The target is a TOBE domain-containing protein from Pseudomonadota, paired here with an 86-residue minibinder.

Target sequence: HDQVEAITLANRIVIMRDGHVQQVGAPLEVYDRPVNLFVAGFIGSPEMNLVEGRAANGVFESGALRIALPEQYRAANEDIVFGIRPEHIALGEGPDALAFEVVVIEQLGAQTLTIGEVSGVRLRILTDRVDNWKFGQRIPVRLQAGRLHLFSKSTGQRL

Starting binder sequence: MNEPIKVVRDENGKIQIIIFVDKDGDIEEISDEELAEFAKEALKEVAKQLGLDPKEVDMIMVIRMDGKLYVFVNTKKKRFEFKEKR

Predicted structure:
């Protein structure tokens, strides 16, 4: 919580773990391209959604969840952790829309943080305030394609 | 100007400590490499002041244009409150 205030004021940040430097950079650079799972889970509020699965043939798969991957990940063929920040999941219909089923709604004032499920996978979304959603309601959502993160499951490093 | 140490908790109750450290000089000219080395030294000093092994401390270093360094510290073991001194 207080990380957001400190990071908002910073020109550059250094993230360390266990005595080792993990990443150095401007806040937006680190936010946009965390180098590993530790950094991804450490920076940003609410936390990035992280989902274990497999990338192969241009598709990320986790149970019943299927997500088409951007071209840069077409060659990926390994177990990964897929990441998408709650604020980068947008409301909207379309052929690539996912059915987000509402589970928990947290009103933050100007924004709403909603926990729900897509194909059995729990995700958080952060939207402008929404006053009329209910438990069990299905909402079409789309992942912003330029905002996907893929990390190696075995090393935790960004692909 | 020194600011007090803030204690912050994550969603799992793990304690994160923010330590503000003043640094004179032109912060814009510090390379990422120099900043990483400074962060390592700051971690050693913070761990020493807290009586911890540096490997038990997670840390973010935050830097502003006004030449001040703000150090954000997370510990694996317990909550600490202390006041930074120059």

The site centres on a target strand running from Asn11 to Arg17. Val21 and Val24 lie nearby, as do helical residues including Gln3, Ala6, Ile7 and Phe42. The starting binder pairs its third strand with the target strand and rests its first helix against target Val14, Met16 and Val21.

Every structure and binding outcome here is computed, not measured. Each step modifies the reference, meaning the best design so far.

## Step 1

Problem: Does changing binder leucine 43 to isoleucine and isoleucine 60 to leucine favour binding or disfavour it?

Solution: It disfavours predicted binding. In the reference, helical Leu43 grazes target Met16 and Gly19, while strand residue Ile60 lies against target Ile15 and Phe42. The variant cannot be placed reliably, so contacts offer no explanation.

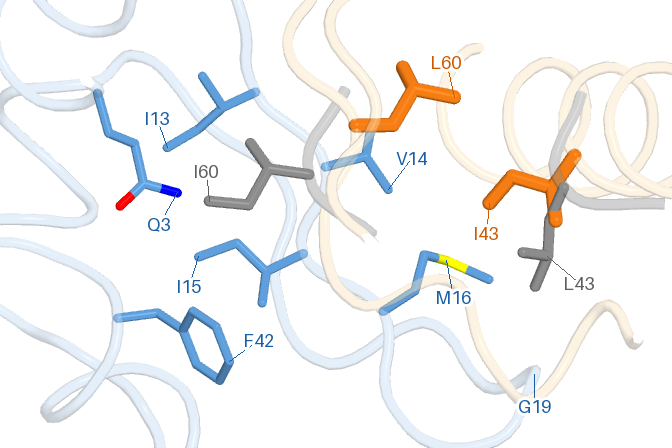
Leucine 43 to isoleucine and isoleucine 60 to leucine near target Ile15, Met16 and Phe42, with old side chains grey, new ones orange and target residues blue. The close-ups each come from a single predicted structure, whose polar contacts are dashed; the text follows the consensus of the predictions, so the two can differ.

## Step 2

Problem: Explain whether changing isoleucine 27 to valine, valine 57 to isoleucine and isoleucine 60 to leucine gains or loses affinity.

Solution: Predicted affinity rises greatly, and this becomes the reference. Position 60 trades packing against target Ile15 and Phe42 for a backbone hydrogen bond with Met16, suggesting that the strand pairing slips by one residue. Binder Asp58 gains a backbone bond to target Asp18, and binder Glu28 a hydrogen bond to target Asn11. Loop positions 27 and 57 make little or no contact, but Leu60 also appears in step 1, so it cannot take sole credit.

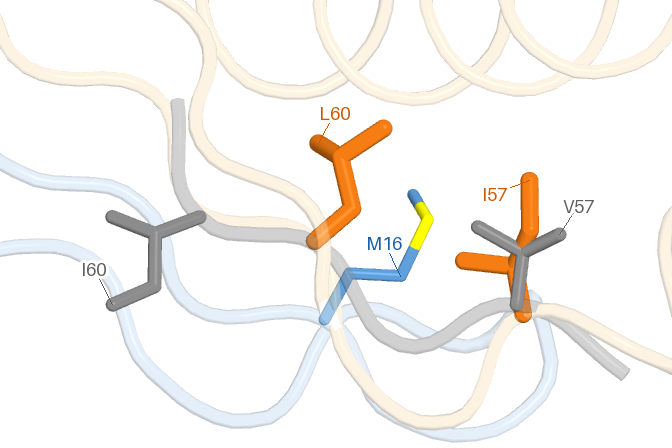
Isoleucine 60 to leucine and valine 57 to isoleucine, with target Met16 and the old binder overlaid on the new pose.

## Step 3

Problem: For binding, is changing isoleucine 57 to leucine and methionine 61 to glutamate an upgrade or a downgrade?

Solution: A large predicted downgrade, with no dependable pose. Binder Met61 nestles among target Gln3, Ile7, Ile15 and Phe42. Burying a charge in that greasy patch probably costs more than altering peripheral position 57.

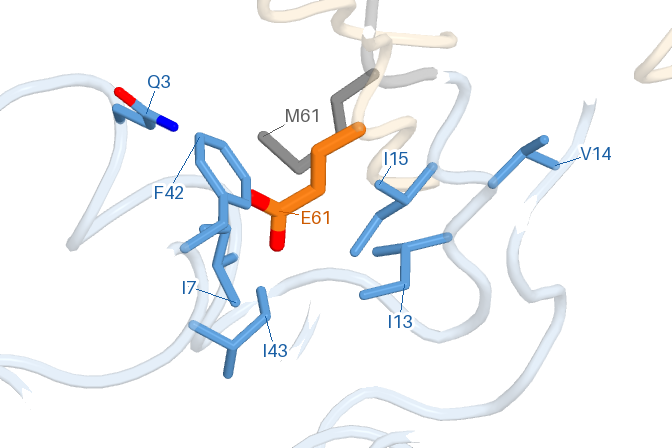
Methionine 61 to glutamate, overlaid on the earlier pose near target Ile7, Ile15 and Phe42.

## Step 4

Problem: Does changing glutamine 16 to tyrosine, isoleucine 63 to glycine and phenylalanine 72 to glutamine favour binding or disfavour it?

Solution: It strongly disfavours modelled binding. Binder Ile63 covers target Ala6, Ala10 and Ile13, and Phe72, on the fourth strand, meets target Gln3 and Ala6. Their replacements hardly reach the surface. Binder position 16 swaps a hydrogen bond to target Gln3 for contact with Glu5. Lost nonpolar packing is a likely cause.

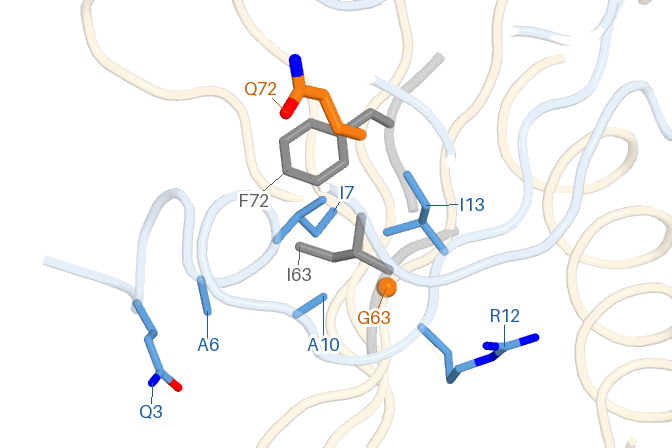
Isoleucine 63 to glycine and phenylalanine 72 to glutamine near target Gln3, Ala6 and Ala10.

## Step 5

Problem: Explain whether changing arginine 64 to aspartate and phenylalanine 72 to histidine gains or loses affinity.

Solution: Predicted affinity falls sharply. Binder Arg64 pairs its backbone with target Asn11 and Arg12, and makes a further hydrogen bond to Asn11. In the variant's shifted pose, Asp64 only brushes target Leu9 and Ala10, and His72 scarcely reaches target Ala6. Either loss could be responsible.

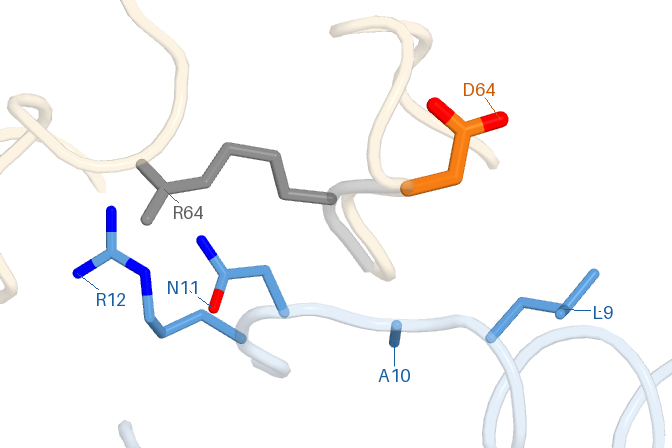
Arginine 64 to aspartate near target Leu9, Ala10, Asn11 and Arg12.

## Step 6

Problem: Is changing methionine 61 to leucine and isoleucine 63 to valine a binding upgrade or a downgrade?

Solution: A predicted upgrade, and both substitutions join the reference. Leu61 keeps target Gln3, Ile7 and Phe42 while exchanging Ile15 for Ile13. The smaller Val63 still covers target Ala6 and Ala10 but gives up Ile13. These nonpolar neighbours may share the surface more comfortably.

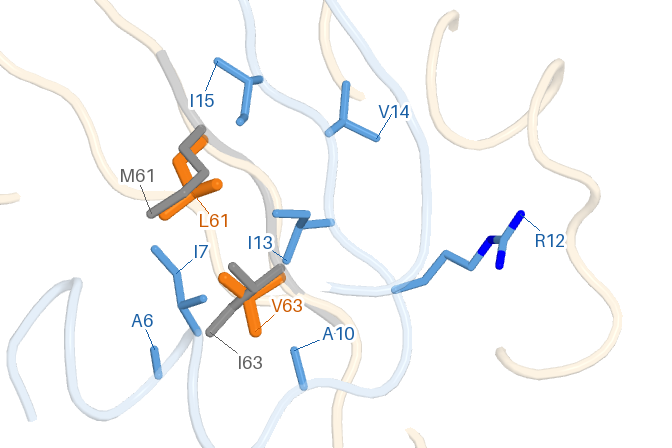
Methionine 61 to leucine and isoleucine 63 to valine near target Ala6, Ile7, Ala10 and Ile13.

## Step 7

Problem: Does changing leucine 61 to alanine, valine 63 to lysine and phenylalanine 72 to leucine favour binding or disfavour it?

Solution: It heavily disfavours predicted binding, and no trustworthy pose emerges. All three original side chains contact the target helix around Ala6. Shrinking two and charging the third plausibly dismantles a hydrophobic cluster.

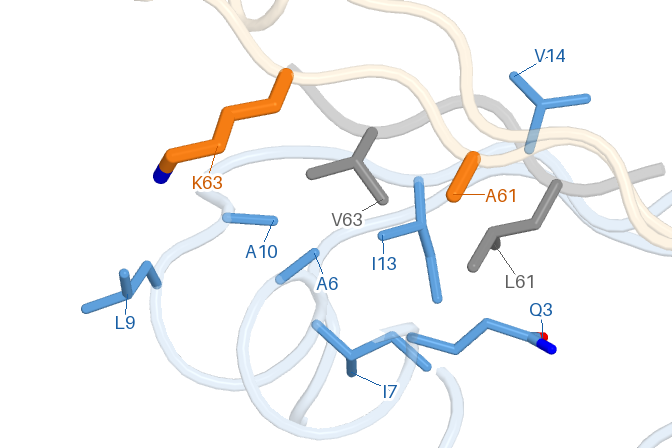
Leucine 61 to alanine and valine 63 to lysine, overlaid on the earlier pose near target Ala6, Ile7 and Ala10.

## Step 8

Problem: Explain whether changing lysine 40 to glutamate, leucine 43 to alanine and leucine 60 to alanine gains or loses affinity.

Solution: It loses much of its computed affinity. All three original residues touch target Met16, but afterwards only Ala43 does. The binder moves, and the Ala60 backbone pairs with target Val14 instead of Met16. Enclosing that methionine may help hold the strands in register.

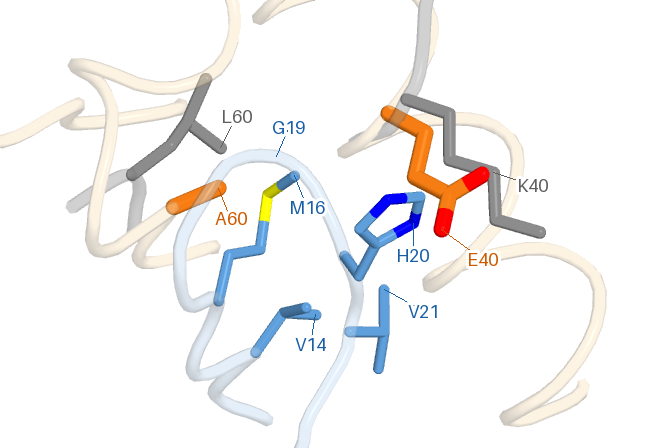
Leucine 60 to alanine and lysine 40 to glutamate near target Val14, Met16 and Val21.

## Step 9

Problem: For binding, is changing alanine 36 to glutamate and methionine 65 to arginine an upgrade or a downgrade?

Solution: A predicted downgrade. Helical Glu36 keeps target Val21 and adds Val24, while Arg65 keeps target Leu9 and adds Ala10. However, binder Lys40 and Leu43 both leave target Met16. A larger, charged residue against the valines may displace the helix.

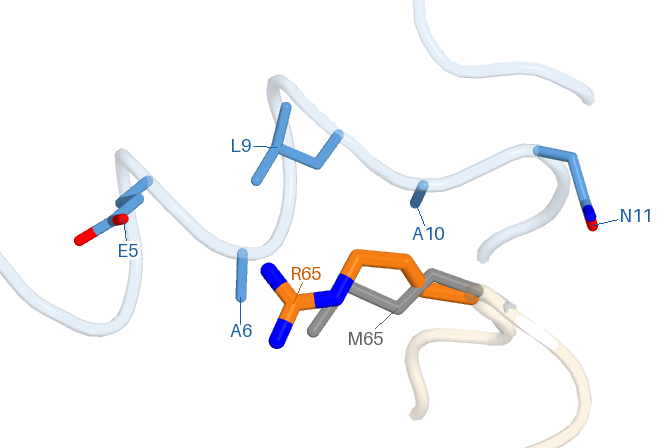
Methionine 65 to arginine near target Leu9 and Ala10.

## Step 10

Problem: Does changing leucine 35 to serine, leucine 60 to glutamine and arginine 64 to tryptophan favour binding or disfavour it?

Solution: It strongly disfavours computed binding, leaving the pose uncertain. In the reference, Leu35 and Arg64 lean on target Arg12, and Leu60 on target Met16. Polar replacements and a bulky ring could each disturb this packing.

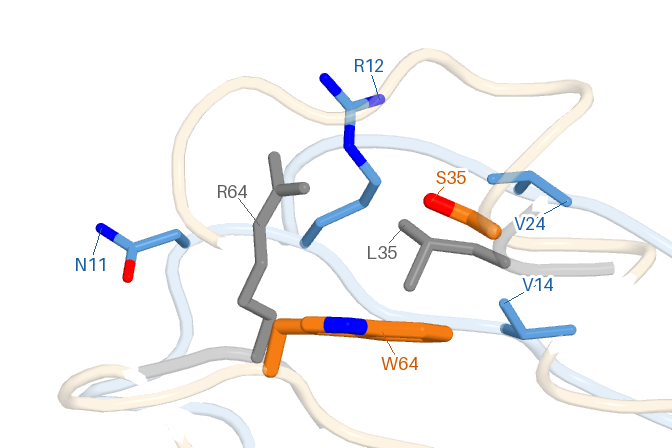
Arginine 64 to tryptophan and leucine 35 to serine near target Asn11, Arg12 and Val14.

## Step 11

Problem: Explain whether changing leucine 43 to histidine and methionine 65 to arginine gains or loses affinity.

Solution: Neither; predicted affinity is roughly conserved, and the reference stays. His43 retains target Met16 and adds Gly19, while Arg65 retains target Leu9. This apparent tolerance of Arg65 points towards Glu36 as the liability in step 9.

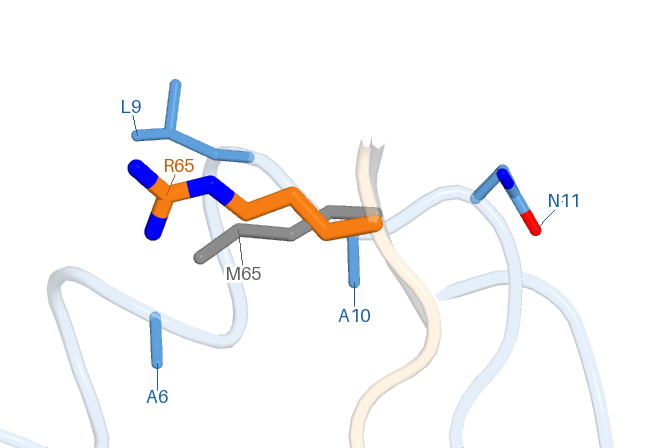
Methionine 65 to arginine beside target Ala6, Leu9 and Ala10.

## Step 12

Problem: Is changing isoleucine 30 to phenylalanine and aspartate 58 to glutamate a binding upgrade or a downgrade?

Solution: A modelled upgrade, giving a new reference. Glu58 preserves the backbone bond to target Asp18 without the close approach of negative charges, so its longer side chain may relieve repulsion. Loop position 30 has no lasting target contact before or after, though it could contribute indirectly.

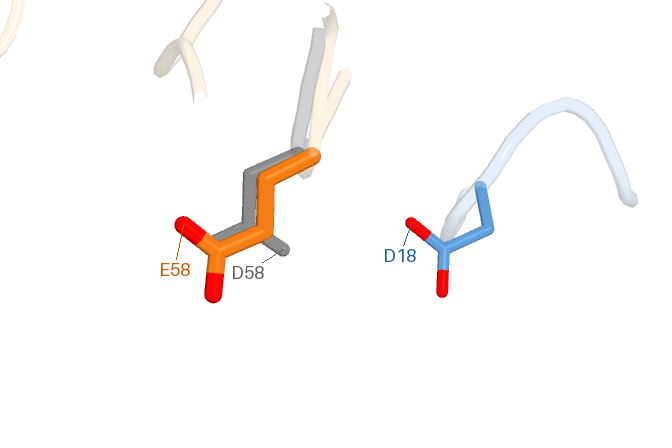
Aspartate 58 to glutamate beside target Asp18.

## Step 13

Problem: Does changing alanine 36 to glutamate, phenylalanine 38 to glutamate and arginine 64 to phenylalanine favour binding or disfavour it?

Solution: It greatly disfavours predicted binding. Phe64 maintains backbone pairing, but the additional hydrogen bonds from binder positions 64 and 28 to target Asn11 disappear. Glu36 again meets target Val21 and Val24, while position 38 stays off the interface. Lost polar bonds and misplaced charge may both matter.

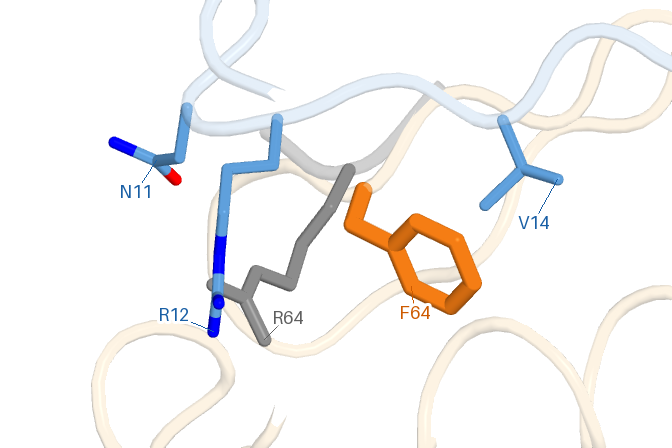
Arginine 64 to phenylalanine near target Asn11, Arg12 and Val14.

## Step 14

Problem: Explain whether changing lysine 23 to methionine and arginine 64 to phenylalanine gains or loses affinity.

Solution: Expected affinity drops steeply. Neither residue at loop position 23 engages the target steadily, making Phe64 the likelier cause. Its ring cannot replace arginine's hydrogen bond to target Asn11, and packing against Arg12 is lost. Binder Val62 also loses its packing against target Val14.

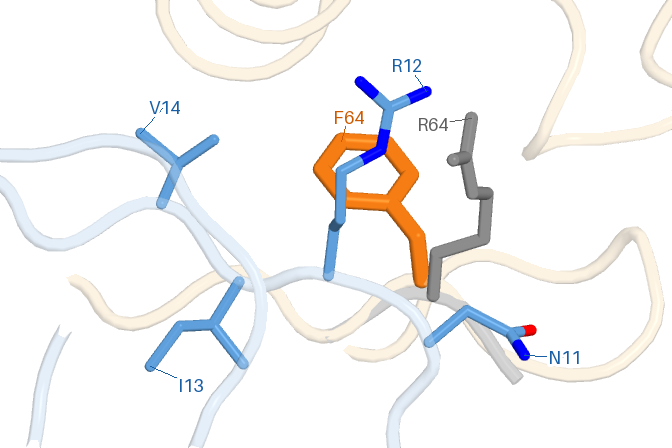
Arginine 64 to phenylalanine alongside target Asn11 through Val14.

## Step 15

Problem: For binding, is changing alanine 36 to glutamate and arginine 64 to phenylalanine an upgrade or a downgrade?

Solution: A large predicted downgrade. Phe64 now rests against target Asn11, but the extra hydrogen bonds from Arg64 and Glu28 are gone, and Glu36 brings charge to target Val21 and Val24. Added contact seems a poor substitute for matched chemistry.

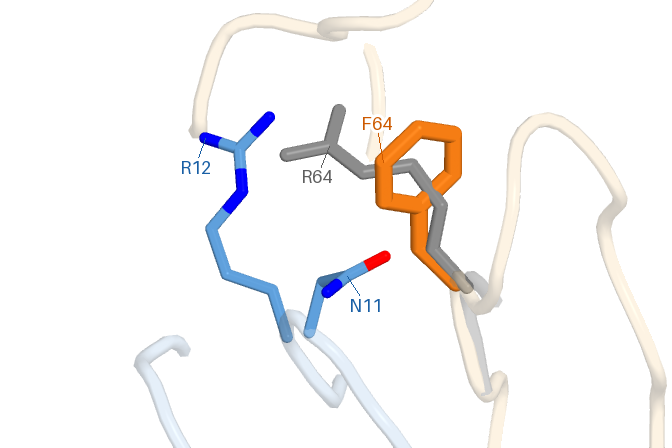
Arginine 64 to phenylalanine beside target Asn11 and Arg12.

## Step 16

Problem: Does changing leucine 43 to histidine and arginine 64 to phenylalanine favour binding or disfavour it?

Solution: It disfavours modelled binding. The same hydrogen bonds to target Asn11 vanish, although binder Asp66 gains one to it involving the backbone. His43 holds target Met16 and adds Gly19. These gains may explain why the loss is milder than in other Phe64 variants.

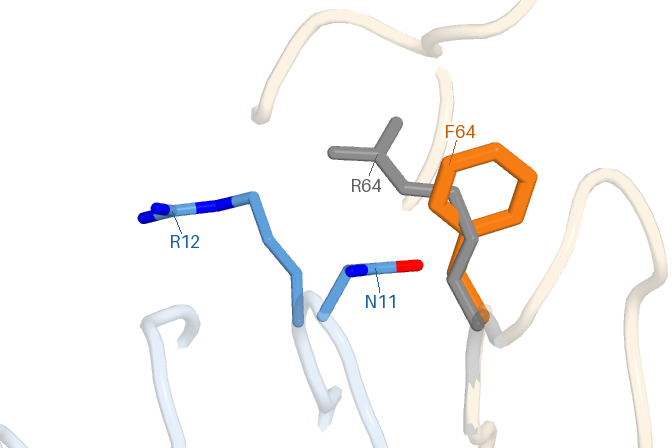
Arginine 64 to phenylalanine with target Asn11 and Arg12.

## Step 17

Problem: Explain whether changing arginine 64 to phenylalanine and methionine 65 to arginine gains or loses affinity.

Solution: Computed affinity falls a long way. Phe64 lies against target Arg12 and Val14, yet the extra bonds to Asn11 are again missing. Arg65 stays on target Leu9. Adjacent strand side chains point in opposite directions, so it probably cannot take over the role of Arg64.

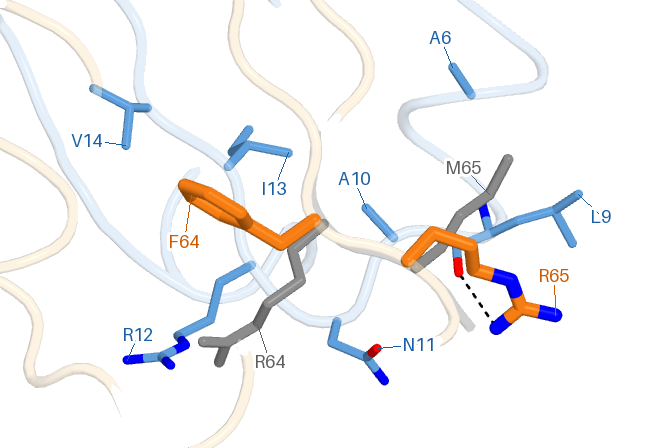
Arginine 64 to phenylalanine and methionine 65 to arginine near target Leu9, Asn11, Arg12 and Val14.

## What the target wants

The best design comes from step 12 and is predicted to bind far better than the start. It carries Val27, Phe30, Ile57, Glu58, Leu60, Leu61 and Val63.

Final binder sequence: MNEPIKVVRDENGKIQIIIFVDKDGDVEEFSDEELAEFAKEALKEVAKQLGLDPKEIEMLLVVRMDGKLYVFVNTKKKRFEFKEKR

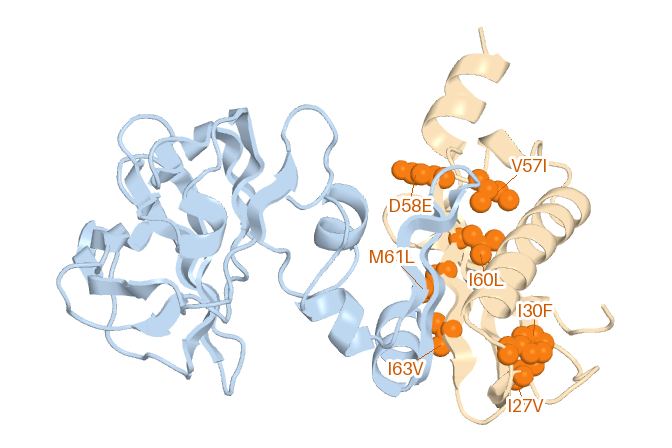
The final complex, with the target pale blue, the binder pale orange and side chains that differ from the start as orange spheres.

The predictions favour a binder strand whose positions 58, 60, 62 and 64 pair with the target backbone from Asp18 back to Asn11. At its ends, they favour glutamate at 58 and arginine at 64, even though that arginine sits near the positive target Arg12.

They also favour nonpolar side chains on both faces. Binder Leu61, Val63 and Phe72 cover the target's helical patch, while Leu60, helped by Lys40 and Leu43, surrounds target Met16. Histidine at 43 and arginine at 65 appear tolerated together. Salt bridges from binder Asp32 to target Arg12 and binder Lys76 to target Asp18 are present at start and finish, though untested.

Because substitutions always come in groups, individual effects remain inferences. On that basis, the predictions argue against charge at 36, 61 or 63, very small side chains at 60, 61 or 63, polar replacements at 72, and aromatic or acidic residues at 64.